The starting design is an antibody Fv that sits on the PGDYG protein from Pseudomonadota, or possibly one domain of it, mainly through its third heavy-chain loop (CDR-H3) and first light-chain loop (CDR-L1). All structures and binding effects described here are computed predictions, with no experimental measurement behind them.

Target sequence: MPMLADIDLRSDPAAAFYLKHEVVDVVFATEPGELISREGPNRYQPGDALITSRGGDRWCVSRDRFDPKYEAVPPLAHGQDGAYRNKPIPVLAREMHEAFSIARSAGGDVLHGKPGDWLMQYAPGDYGITERARFEQVYRPLQD

Starting design: VH: QITLKESGPTLVKPTQTLTLTCTVSGFLPPLYKDHWIRQPPGKALEWLGVIDNKGDTTYNAAFMSRLTITKDNSKNQVVLTMNNMDPVDTATYYCARQEGVYSNLDYWGQGTLVTVSS VL: DIQMTQSPSSLSASVGDRVTITCKASQDVYFFLAWYQQKPGKAPKLLIYDATTRETGVPDRFSGSGYGTDFTFTISSLQPEDIATYFCQQGLSKRFTFGQGTKLEIK

The two are predicted to dock like this:
């Protein structure tokens, strides 16, 4: 299984910009713990955002990755538990056709993708993986 | 890491056709687009059009009736052809390169001043 | 087409001053906004792309901020070599458009 290195989707012909359109429920963790995601247990630390989608899917995001990507749905103030939506911030993404691995960030967790998963690039050196079904549900191309 | 250079006539008479060539040298990335931009003396930059590495073009609507951009990959050249020149078309003409999916122009040629007068 | 309105049209400042230039888009361009420097007799040079990211080799005194329609370019401490005209450019559409430019002079 190839470990991808030196990835930059800005140069990849299969990549394009997408916007995420979803409202989620967020609880900010007060203690370390684990939650069960579609990929299995995910660890979290105090301050991490614990996200539940409308469909019941759960995941966690560190506060420094959450804050630039989400905004509170009024009248909620940012940092309170409640409803959030994605900021309309474009993200680079491409469909992957084979299994792969990539580090989330420098010194971060290694992510493992399956054929059909989408490789996400939030910024240079800042990666994620979105399952095909999920990607098709919540992402739309920006420039098509 | 790459350079672009515009070449062609510096003086054109009204009604003539202008042909400018942009020669690109250096490393070629897998995804790029090449643009033509002009700047009348003392005025703002004016975007003319773009050609991607597959040869697909998009033009400024104000110029599209008399503007053609083509490329010759064997010579690493991008060619601007502009028909029916008029004195108001006097400007410095630049070619510039957009690399990857960026929405900006990373590399610019030095520009060539084209004067249109009788 | 997307119109880019830049202000001020010209500006005079002293070495060491903080300089701010603004650019307003006629519609949401997200972060697809670049800033260029054009010295007299030279081609434009890219300084800032994606609204806030400095191009390689660009000094730390140059910065960009903003998202959507309102953008700001800042020189934190003006240097003599910063005499130039500065342009913003939107790249949301394939049809790029530029602001009219800001001519910066040193007192």
């Amino acid at each position: 299984m190839p470990m991808l290195a030196d990835i930059d989707l800005r140069s990849d012909p299969a990549a394009a910009f997408y916007l995420k359109h979803e409202v989620v429920d967020v609880v900010f963790a007060t203690e370390p713990g684990e939650l069960i995601s579609r990929e299995g247990p995910n660890r979290y630390q105090p301050g991490d955002a614990l996200i539940t989608s409308r469909g019941g899917d759960r995941w966690c995001v560190s506060r420094d990755r959450f804050d630039p990507k989400y905004e509170a749905v009024p009248p909620l103030a940012h940092g309170q538990d409640g409803a959030y939506r994605n900021k309309p911030i474009p993200v680079l993404a491409r469909e992957m056709h084979e299994a792969f691995s990539i580090a989330r960030s420098a010194g971060g967790d290694v992510l493992h993708g399956k054929p059909g998963d989408w490789l996400m690039q939030y910024a240079p050196g800042d990666y994620g993986i979105t399952e095909r079904a999920r990607f098709e549900q919540v992402y739309r191309p920006l420039q098509d | 890491q790459i350079t672009l250079k515009e070449s062609g006539p510096t003086l054109v008479k009204p009604t003539q056709t202008l042909t400018l060539t942009c020669t690109v040298s250096g490393f070629l990335p897998p995804l790029y687009k090449d643009h033509w931009i002009r700047q009348p003396p003392g005025k703002a930059l004016e975007w003319l059009g773009v050609i991607d590495n597959k040869g697909d073009t998009t033009y400024n609507a104000a110029f599209m009736s008399r503007l053609t951009i083509t490329k010759d990959n064997s010579k690493n050249q991008v060619v601007l052809t502009m028909n029916n020149m008029d004195p108001v078309d006097t400007a410095t003409y630049y070619c510039a390169r957009q690399e990857g999916v960026y929405s900006n122009l990373d590399y610019w040629g030095q520009g060539t001043l084209v004067t249109v007068s009788s | 087409d997307i119109q880019m309105t830049q202000s001020p049209s010209s500006l005079s400042a002293s070495v060491g001053d903080r300089v701010t230039i603004t650019c307003k888009a006629s519609q949401d361009v997200y972060f697809f906004l670049a800033w260029y420097q054009q010295k007299p007799g030279k081609a434009p040079k890219l300084l800032i792309y994606d609204a806030t990211t400095r191009e390689t080799g660009v000094p730390d005194r140059f910065s960009g901020s903003g998202y959507g329609t309102d953008f700001t370019f800042t020189i934190s401490s003006l240097q003599p070599e910063d005499i130039a005209t500065y342009f913003c450019q939107q790249g949301l559409s394939k049809r790029f458009t530029f602001g009219q430019g800001t001519k910066l002079e040193i007192k």

Numbering is sequential along each chain and follows no antibody scheme. Binder residues are marked heavy or light, and all others belong to the target. In CDR-H3, heavy Val101 and heavy Tyr102 meet Arg10, which lies in a short target helix. In CDR-L1, light Tyr30, light Phe31 and light Phe32 cover a nonpolar patch formed by the strand residues Phe17 and Leu19 and the loop residues Pro88, Pro90 and Leu142. From the framework, light Tyr67 rests against Ile89 and hydrogen bonds to the backbone of Pro88. Each candidate is made from, and compared with, the best design so far, called the reference.

## Candidate 1: light 30, 31 and 91

The light-chain replacements are tyrosine 30 to histidine, phenylalanine 31 to proline and glycine 91 to tyrosine. The two original rings cover Pro90 and its surroundings, while the CDR-L3 glycine has no steady contact. The predicted outcome is a less stable complex. No reliable pose emerges; loss of aromatic packing is a plausible cause, but the three effects cannot be separated.

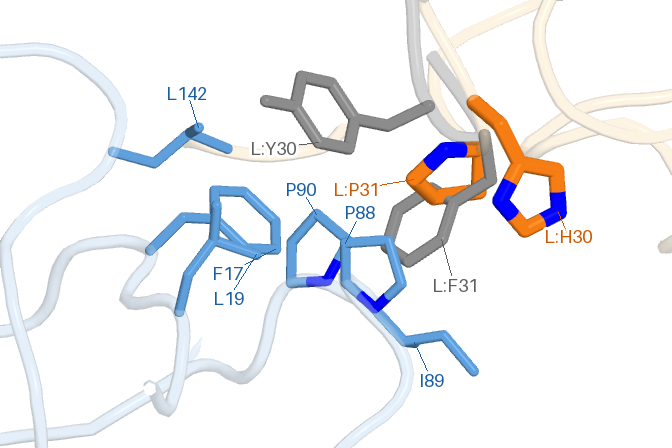
Light Tyr30 to histidine and light Phe31 to proline are overlaid on the earlier pose near Phe17, Leu19 and Pro90, with old side chains gray, new ones orange and target residues blue. Dashes in these pictures mark polar contacts in a single prediction; some don't hold up in repeat predictions, and the text doesn't count them.

## Candidate 2: heavy 102, light 32 and 49

This candidate changes heavy tyrosine 102 to methionine, light phenylalanine 32 to tryptophan and light tyrosine 49 to glutamine. Heavy Tyr102 lies against Arg10, which light Tyr49 grazes from the framework, and light Phe32 contacts Phe17, Pro90 and Leu142. The combined change is predicted to hurt binding. The candidate cannot be placed with confidence, leaving the cause open.

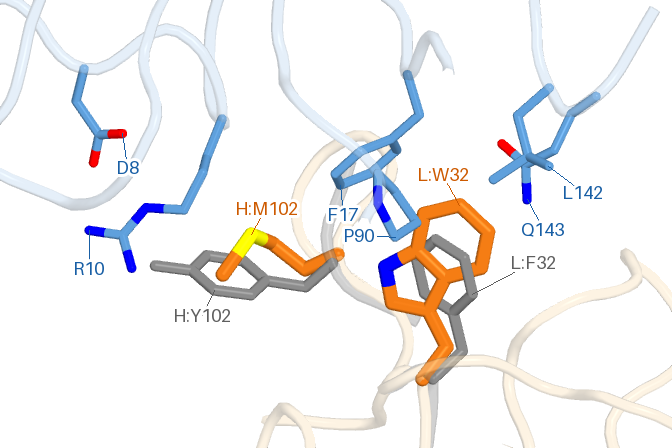
Light Phe32 to tryptophan and heavy Tyr102 to methionine are overlaid on the earlier pose near Arg10, Phe17 and Leu142.

## Candidate 3: heavy 101

The replacement is heavy valine 101 to proline. Valine fits against target Arg10, Phe17 and Leu92, and its backbone hydrogen bonds to that of Arg10. Compared with the reference, proline produces looser predicted binding. Its pose is uncertain, but proline lacks an amide hydrogen and probably cannot maintain the backbone pairing.

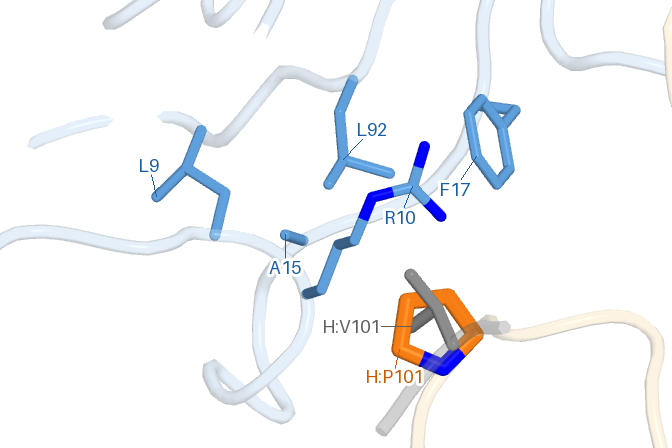
Heavy Val101 to proline is shown with target Arg10, Phe17 and Leu92.

## Candidate 4: heavy 31 and 102, light 49

The replacements are heavy leucine 31 to threonine, heavy tyrosine 102 to asparagine and light tyrosine 49 to lysine. The leucine, in CDR-H1, brushes Arg10, Asp12 and Pro13, and both tyrosines border Arg10. The result for computed binding is a gain, and this candidate becomes the reference.

Heavy Asn102 hydrogen bonds to Arg10, heavy Thr31 grazes Pro13, and light Lys49 has no steady partner. Gln143 gains hydrogen bonds from heavy Ser103 and the light Gly91 backbone, along with packing from light Phe32. The added polar contacts may contribute, although no single replacement can be credited.

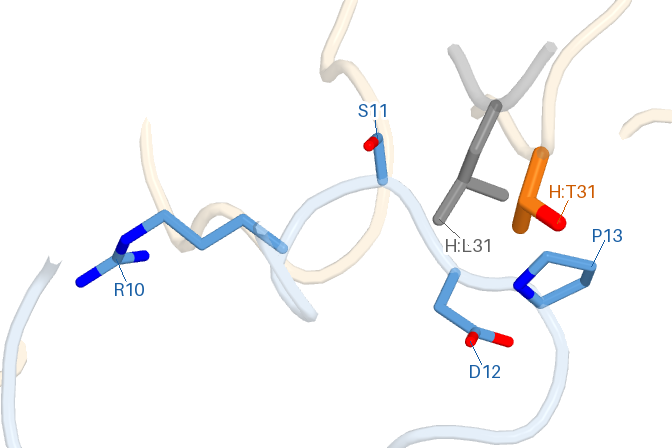
Heavy Leu31 to threonine is shown beside Arg10 through Pro13.

## Candidate 5: heavy 100 and 103

Within CDR-H3, heavy glycine 100 changes to leucine and heavy serine 103 to asparagine. The glycine just reaches Arg10, and the serine hydrogen bonds to Gln143. The modelled outcome is a strongly destabilized complex. No dependable pose is found; the loop may lack room for the larger side chains or need glycine's flexibility.

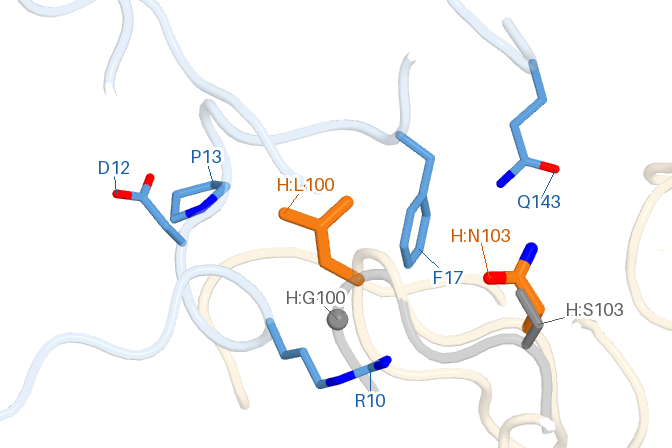
Heavy Gly100 to leucine and heavy Ser103 to asparagine appear with Arg10, Phe17 and Gln143.

## Candidate 6: heavy 31, light 91

Heavy threonine 31 to tryptophan is paired with light glycine 91 to threonine. The original residues respectively graze Pro13 and bond through the backbone to Gln143. The change is predicted to hurt binding severely. Crowding at either site is conceivable, but there is no trustworthy pose to confirm it.

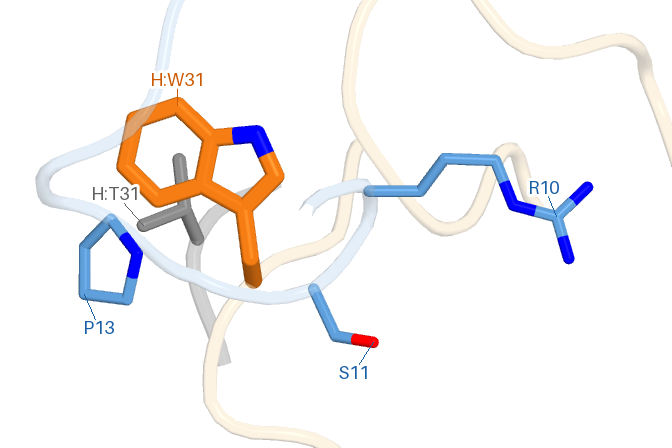
Heavy Thr31 to tryptophan is shown with Arg10, Ser11 and Pro13.

## Candidate 7: heavy 101

The replacement is heavy valine 101 to histidine. The valine side chain offers only nonpolar contact to target Arg10, Phe17 and Leu92. Against the reference, histidine produces far tighter predicted binding and is carried forward.

Heavy His101 keeps the backbone pairing with Arg10, fits against target Arg10, Ala15 and Leu92, and adds hydrogen bonds to the backbones of Asp12 and Ala15. Its compact ring, with two nitrogens, probably satisfies polar groups that valine cannot. The gain comes despite loss of the Gln143 contacts acquired in candidate 4.

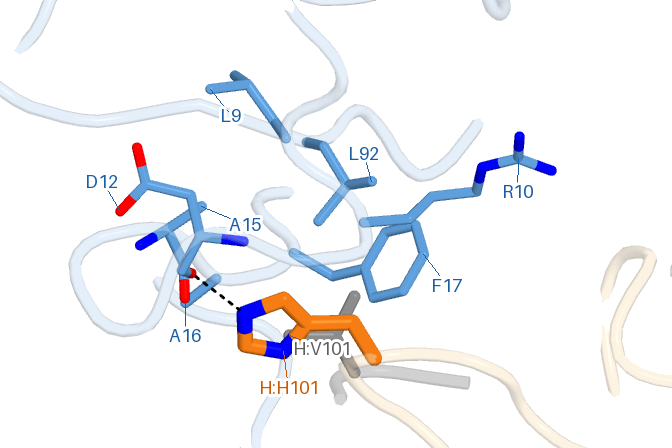
Heavy Val101 to histidine appears among target Arg10, Asp12, Ala15 and Leu92.

## Candidate 8: heavy 102, light 93

This candidate changes heavy asparagine 102 to tyrosine and light serine 93 to arginine. In the current reference, the asparagine only skims Arg10 and the serine Asp144. Predicted binding shows a gain, and both replacements are kept.

Heavy Tyr102 lies against Arg10, while light Arg93 makes slight contact with Leu142 and Asp144. The heavy His101 backbone gains a further hydrogen bond to Arg10, light Lys49 no longer sits near that like charge, and some Gln143 contacts return. Better seating of Arg10 or attraction to the acidic Asp144 could each contribute.

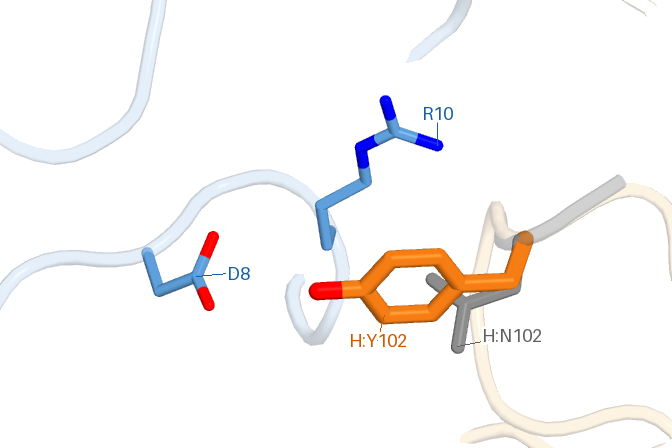
Heavy Asn102 to tyrosine is shown with Asp8 and Arg10.

## Candidate 9: heavy 103 and 106, light 93

The replacements are heavy serine 103 to proline, heavy aspartate 106 to serine and light arginine 93 to threonine. Heavy Ser103 bonds to Gln143, heavy Asp106 has no steady contact, and light Arg93 skims Leu142 and Asp144. The computed outcome is a much less stable complex.

None of the new residues holds the target steadily. CDR-H1 gains contacts with Ser11, but heavy His101 loses its additional Arg10 bond and light Phe31 leaves Phe17. This suggests a shifted interface, perhaps from a reshaped CDR-H3.

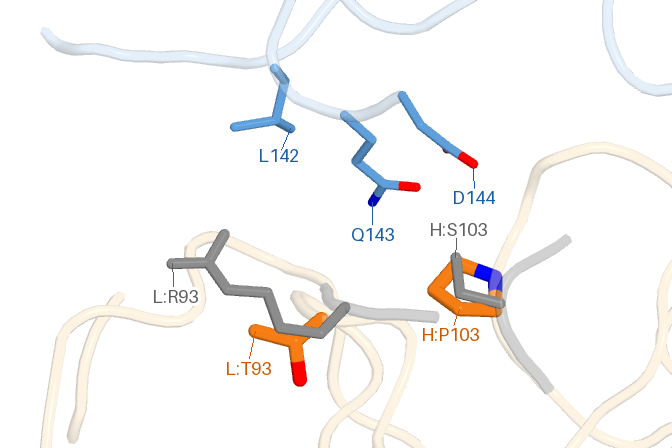
Light Arg93 to threonine and heavy Ser103 to proline appear beside Leu142, Gln143 and Asp144.

## Candidate 10: light 92

Light leucine 92 to valine alters a CDR-L3 residue that rests on Leu142 and bonds through its backbone to Gln143. The change is predicted to be roughly neutral for binding, and the reference stays. The shorter valine scarcely reaches Leu142, and hydrogen bonds to Gln143 disappear as light Arg93 settles against it. These contacts seem exchangeable.

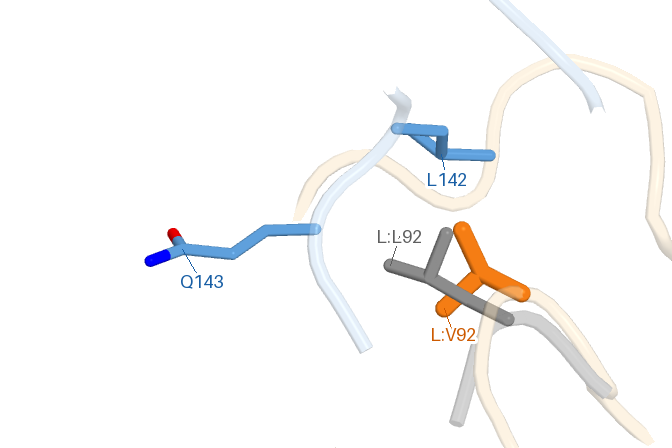
Light Leu92 to valine is shown with Leu142 and Gln143.

## Candidate 11: light 31

Light phenylalanine 31 to tryptophan enlarges a ring lying on Phe17 and Pro90. Compared with the reference, it produces looser modelled binding. Tryptophan keeps both partners, but the additional heavy His101 bond to Arg10 and some Gln143 contacts are lost. The extra bulk may displace neighbouring loops.

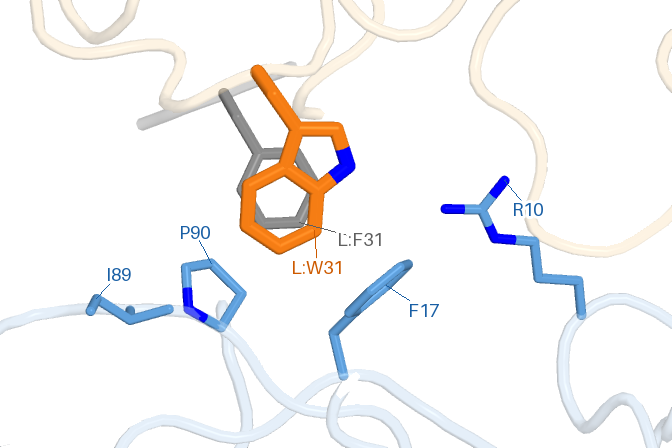
Light Phe31 to tryptophan appears with Phe17, Ile89 and Pro90.

## Candidate 12: heavy 101, light 30

Heavy histidine 101 to tyrosine accompanies light tyrosine 30 to tryptophan. The histidine bonds to Arg10, Asp12 and Ala15, while light Tyr30 covers Leu19, Pro88, Pro90 and Leu142. The result is a large loss in predicted binding. Both main contact regions change together, and without a credible pose the cost cannot be apportioned.

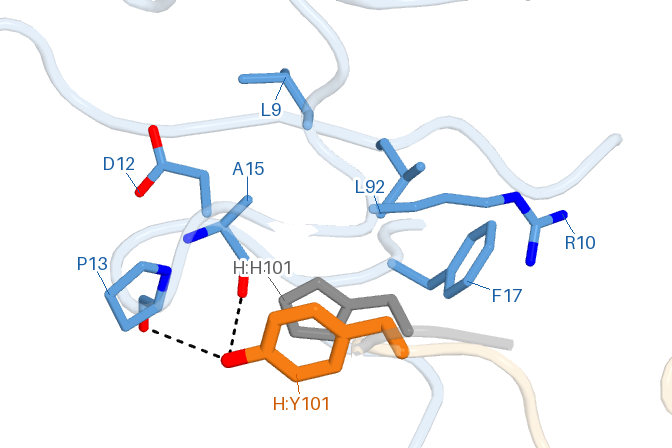
Heavy His101 to tyrosine is shown near Arg10, Asp12, Pro13 and Ala15.

## Candidate 13: heavy 31, light 92

The replacements are heavy threonine 31 to leucine and light leucine 92 to valine. The threonine now rests on Pro13, and light Leu92 engages Leu142 and Gln143. The predicted stability of the complex is essentially unchanged, and neither is kept. Heavy Leu31 also rests on Pro13, and the light chain behaves much as in candidate 10, suggesting that both sites tolerate modest changes.

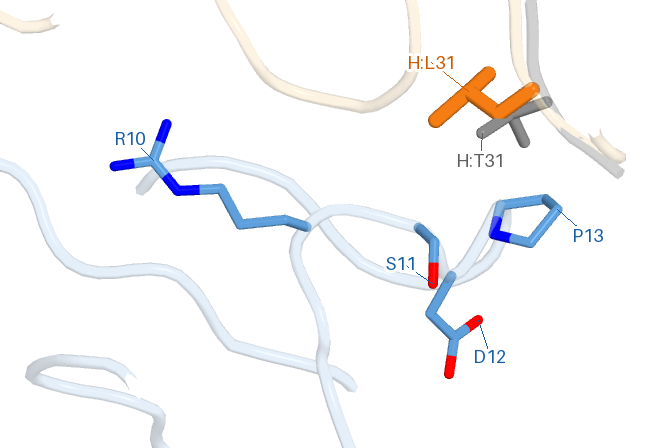
Heavy Thr31 to leucine appears beside Arg10 through Pro13.

## Candidate 14: heavy 102, light 93

Heavy tyrosine 102 changes to serine and light arginine 93 to histidine. The tyrosine lies along Arg10, and the arginine brushes Leu142 and Asp144. The change is expected to hurt binding.

Light His93 contacts Asp144, but heavy Ser102 has no steady partner. The additional heavy His101 bond to Arg10 disappears, and light Lys49 again approaches that positive charge. This mirrors candidate 8 and suggests that the tyrosine helps position Arg10, though neither candidate isolates it.

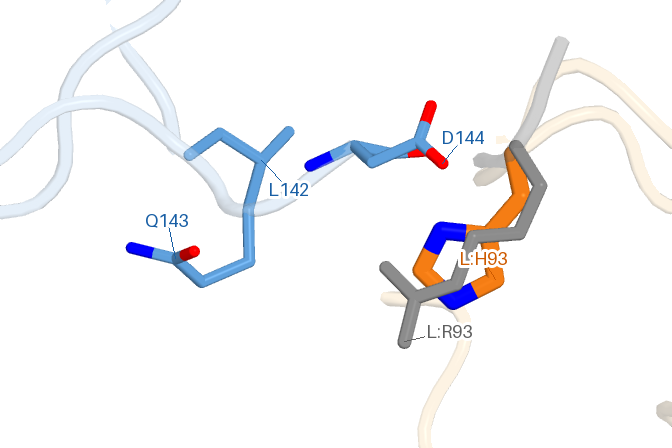
Light Arg93 to histidine is shown with Leu142, Gln143 and Asp144.

## Candidate 15: heavy 30 and 31, light 91

The replacements are heavy proline 30 to leucine, heavy threonine 31 to phenylalanine and light glycine 91 to glutamine. The original residues respectively graze Ser11, rest on Pro13 and bond to Gln143. Relative to the reference, the set produces far looser predicted binding.

Heavy Phe31 and light Gln91 preserve their predecessors' contacts, while heavy Leu30 makes no steady one. Gln143 loses its bonds to heavy Ser103 and light Leu92, but similar losses are harmless in candidate 10, so the contacts do not explain a drop this large.

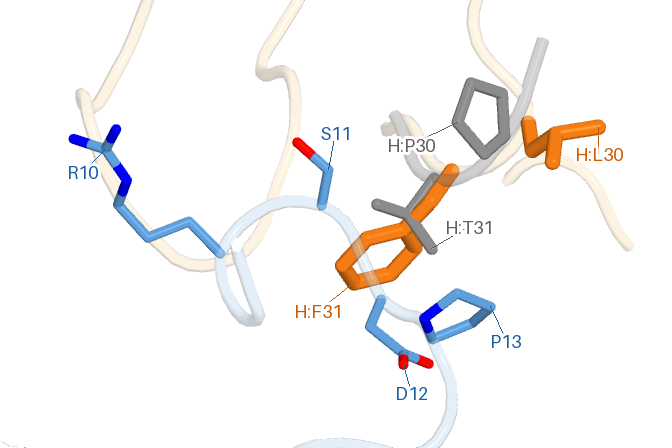
Heavy Thr31 to phenylalanine and heavy Pro30 to leucine appear beside Arg10 through Pro13.

## Candidate 16: heavy 101

Heavy histidine 101 to tyrosine is now made alone, at the residue that bonds to Arg10, Asp12 and Ala15. Computed binding shows a large loss against the reference. Tyrosine retains the packing, the backbone pairing and the Ala15 bond, but lacks the Asp12 bond and the additional Arg10 bond; heavy Ser103 also releases Gln143. Histidine's size and nitrogen placement therefore seem to matter more than aromatic character.

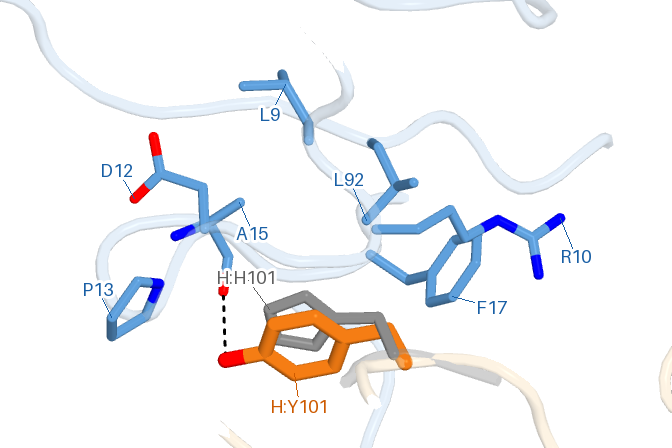
Heavy His101 to tyrosine is shown with target Arg10, Asp12, Ala15 and Leu92.

## Candidate 17: heavy 101

Heavy histidine 101 to proline replaces the same hydrogen-bonding residue, seated against target Arg10, Ala15 and Leu92. The predicted outcome is a greatly destabilized complex. Proline touches target Phe17 and Leu92 but forms none of histidine's hydrogen bonds, and a new bond from heavy Tyr102 to Arg10 apparently cannot compensate. This agrees with candidate 3.

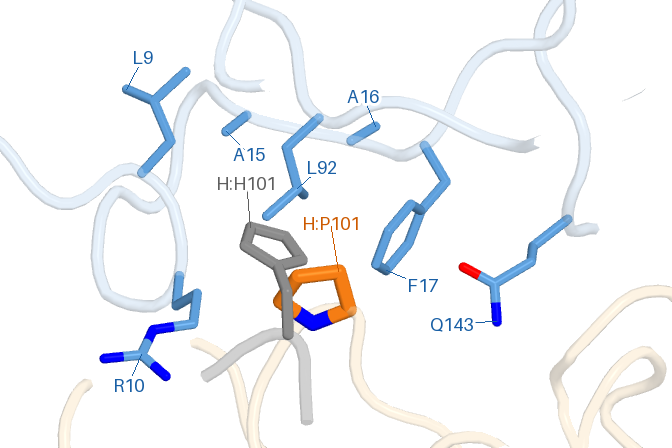
Heavy His101 to proline appears with target Arg10, Ala15, Phe17 and Leu92.

## The resulting design and the target's preferences

Candidate 8 is the best overall, with far better predicted binding than the starting design. It carries heavy Thr31, heavy His101, light Lys49 and light Arg93, with heavy Tyr102 restored.

Final design: VH: QITLKESGPTLVKPTQTLTLTCTVSGFLPPTYKDHWIRQPPGKALEWLGVIDNKGDTTYNAAFMSRLTITKDNSKNQVVLTMNNMDPVDTATYYCARQEGHYSNLDYWGQGTLVTVSS VL: DIQMTQSPSSLSASVGDRVTITCKASQDVYFFLAWYQQKPGKAPKLLIKDATTRETGVPDRFSGSGYGTDFTFTISSLQPEDIATYFCQQGLRKRFTFGQGTKLEIK

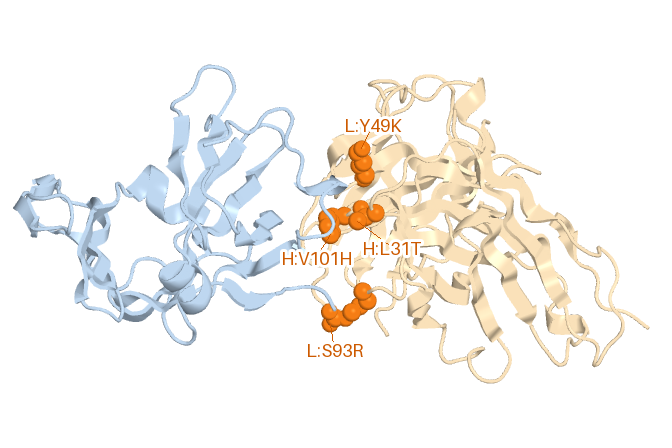
The whole final complex shows the target in pale blue, the binder in pale orange and the side chains that differ from the start as orange spheres.

Above all, the predictions favor histidine at heavy 101, where it pairs its backbone with Arg10 and reaches the backbones of Asp12 and Ala15. Arg10 is further held by the ring of heavy Tyr102 and a salt bridge from light Asp50. Over the nonpolar patch around Phe17, Pro90 and Leu142, they favor the existing aromatics, light Tyr30, light Phe31 and light Phe32, with light Tyr67 bonding to Pro88 alongside.

The edges appear more forgiving. Heavy 31 accepts threonine or leucine, light 92 accepts leucine or valine, and individual bonds to Gln143 seem dispensable. The predictions argue directly against proline or tyrosine at heavy 101 and tryptophan at light 31. More tentatively, because the evidence comes from combined replacements, they favor keeping glycine at heavy 100 and light 91 and serine at heavy 103, and avoiding tryptophan at light 30 and light 32.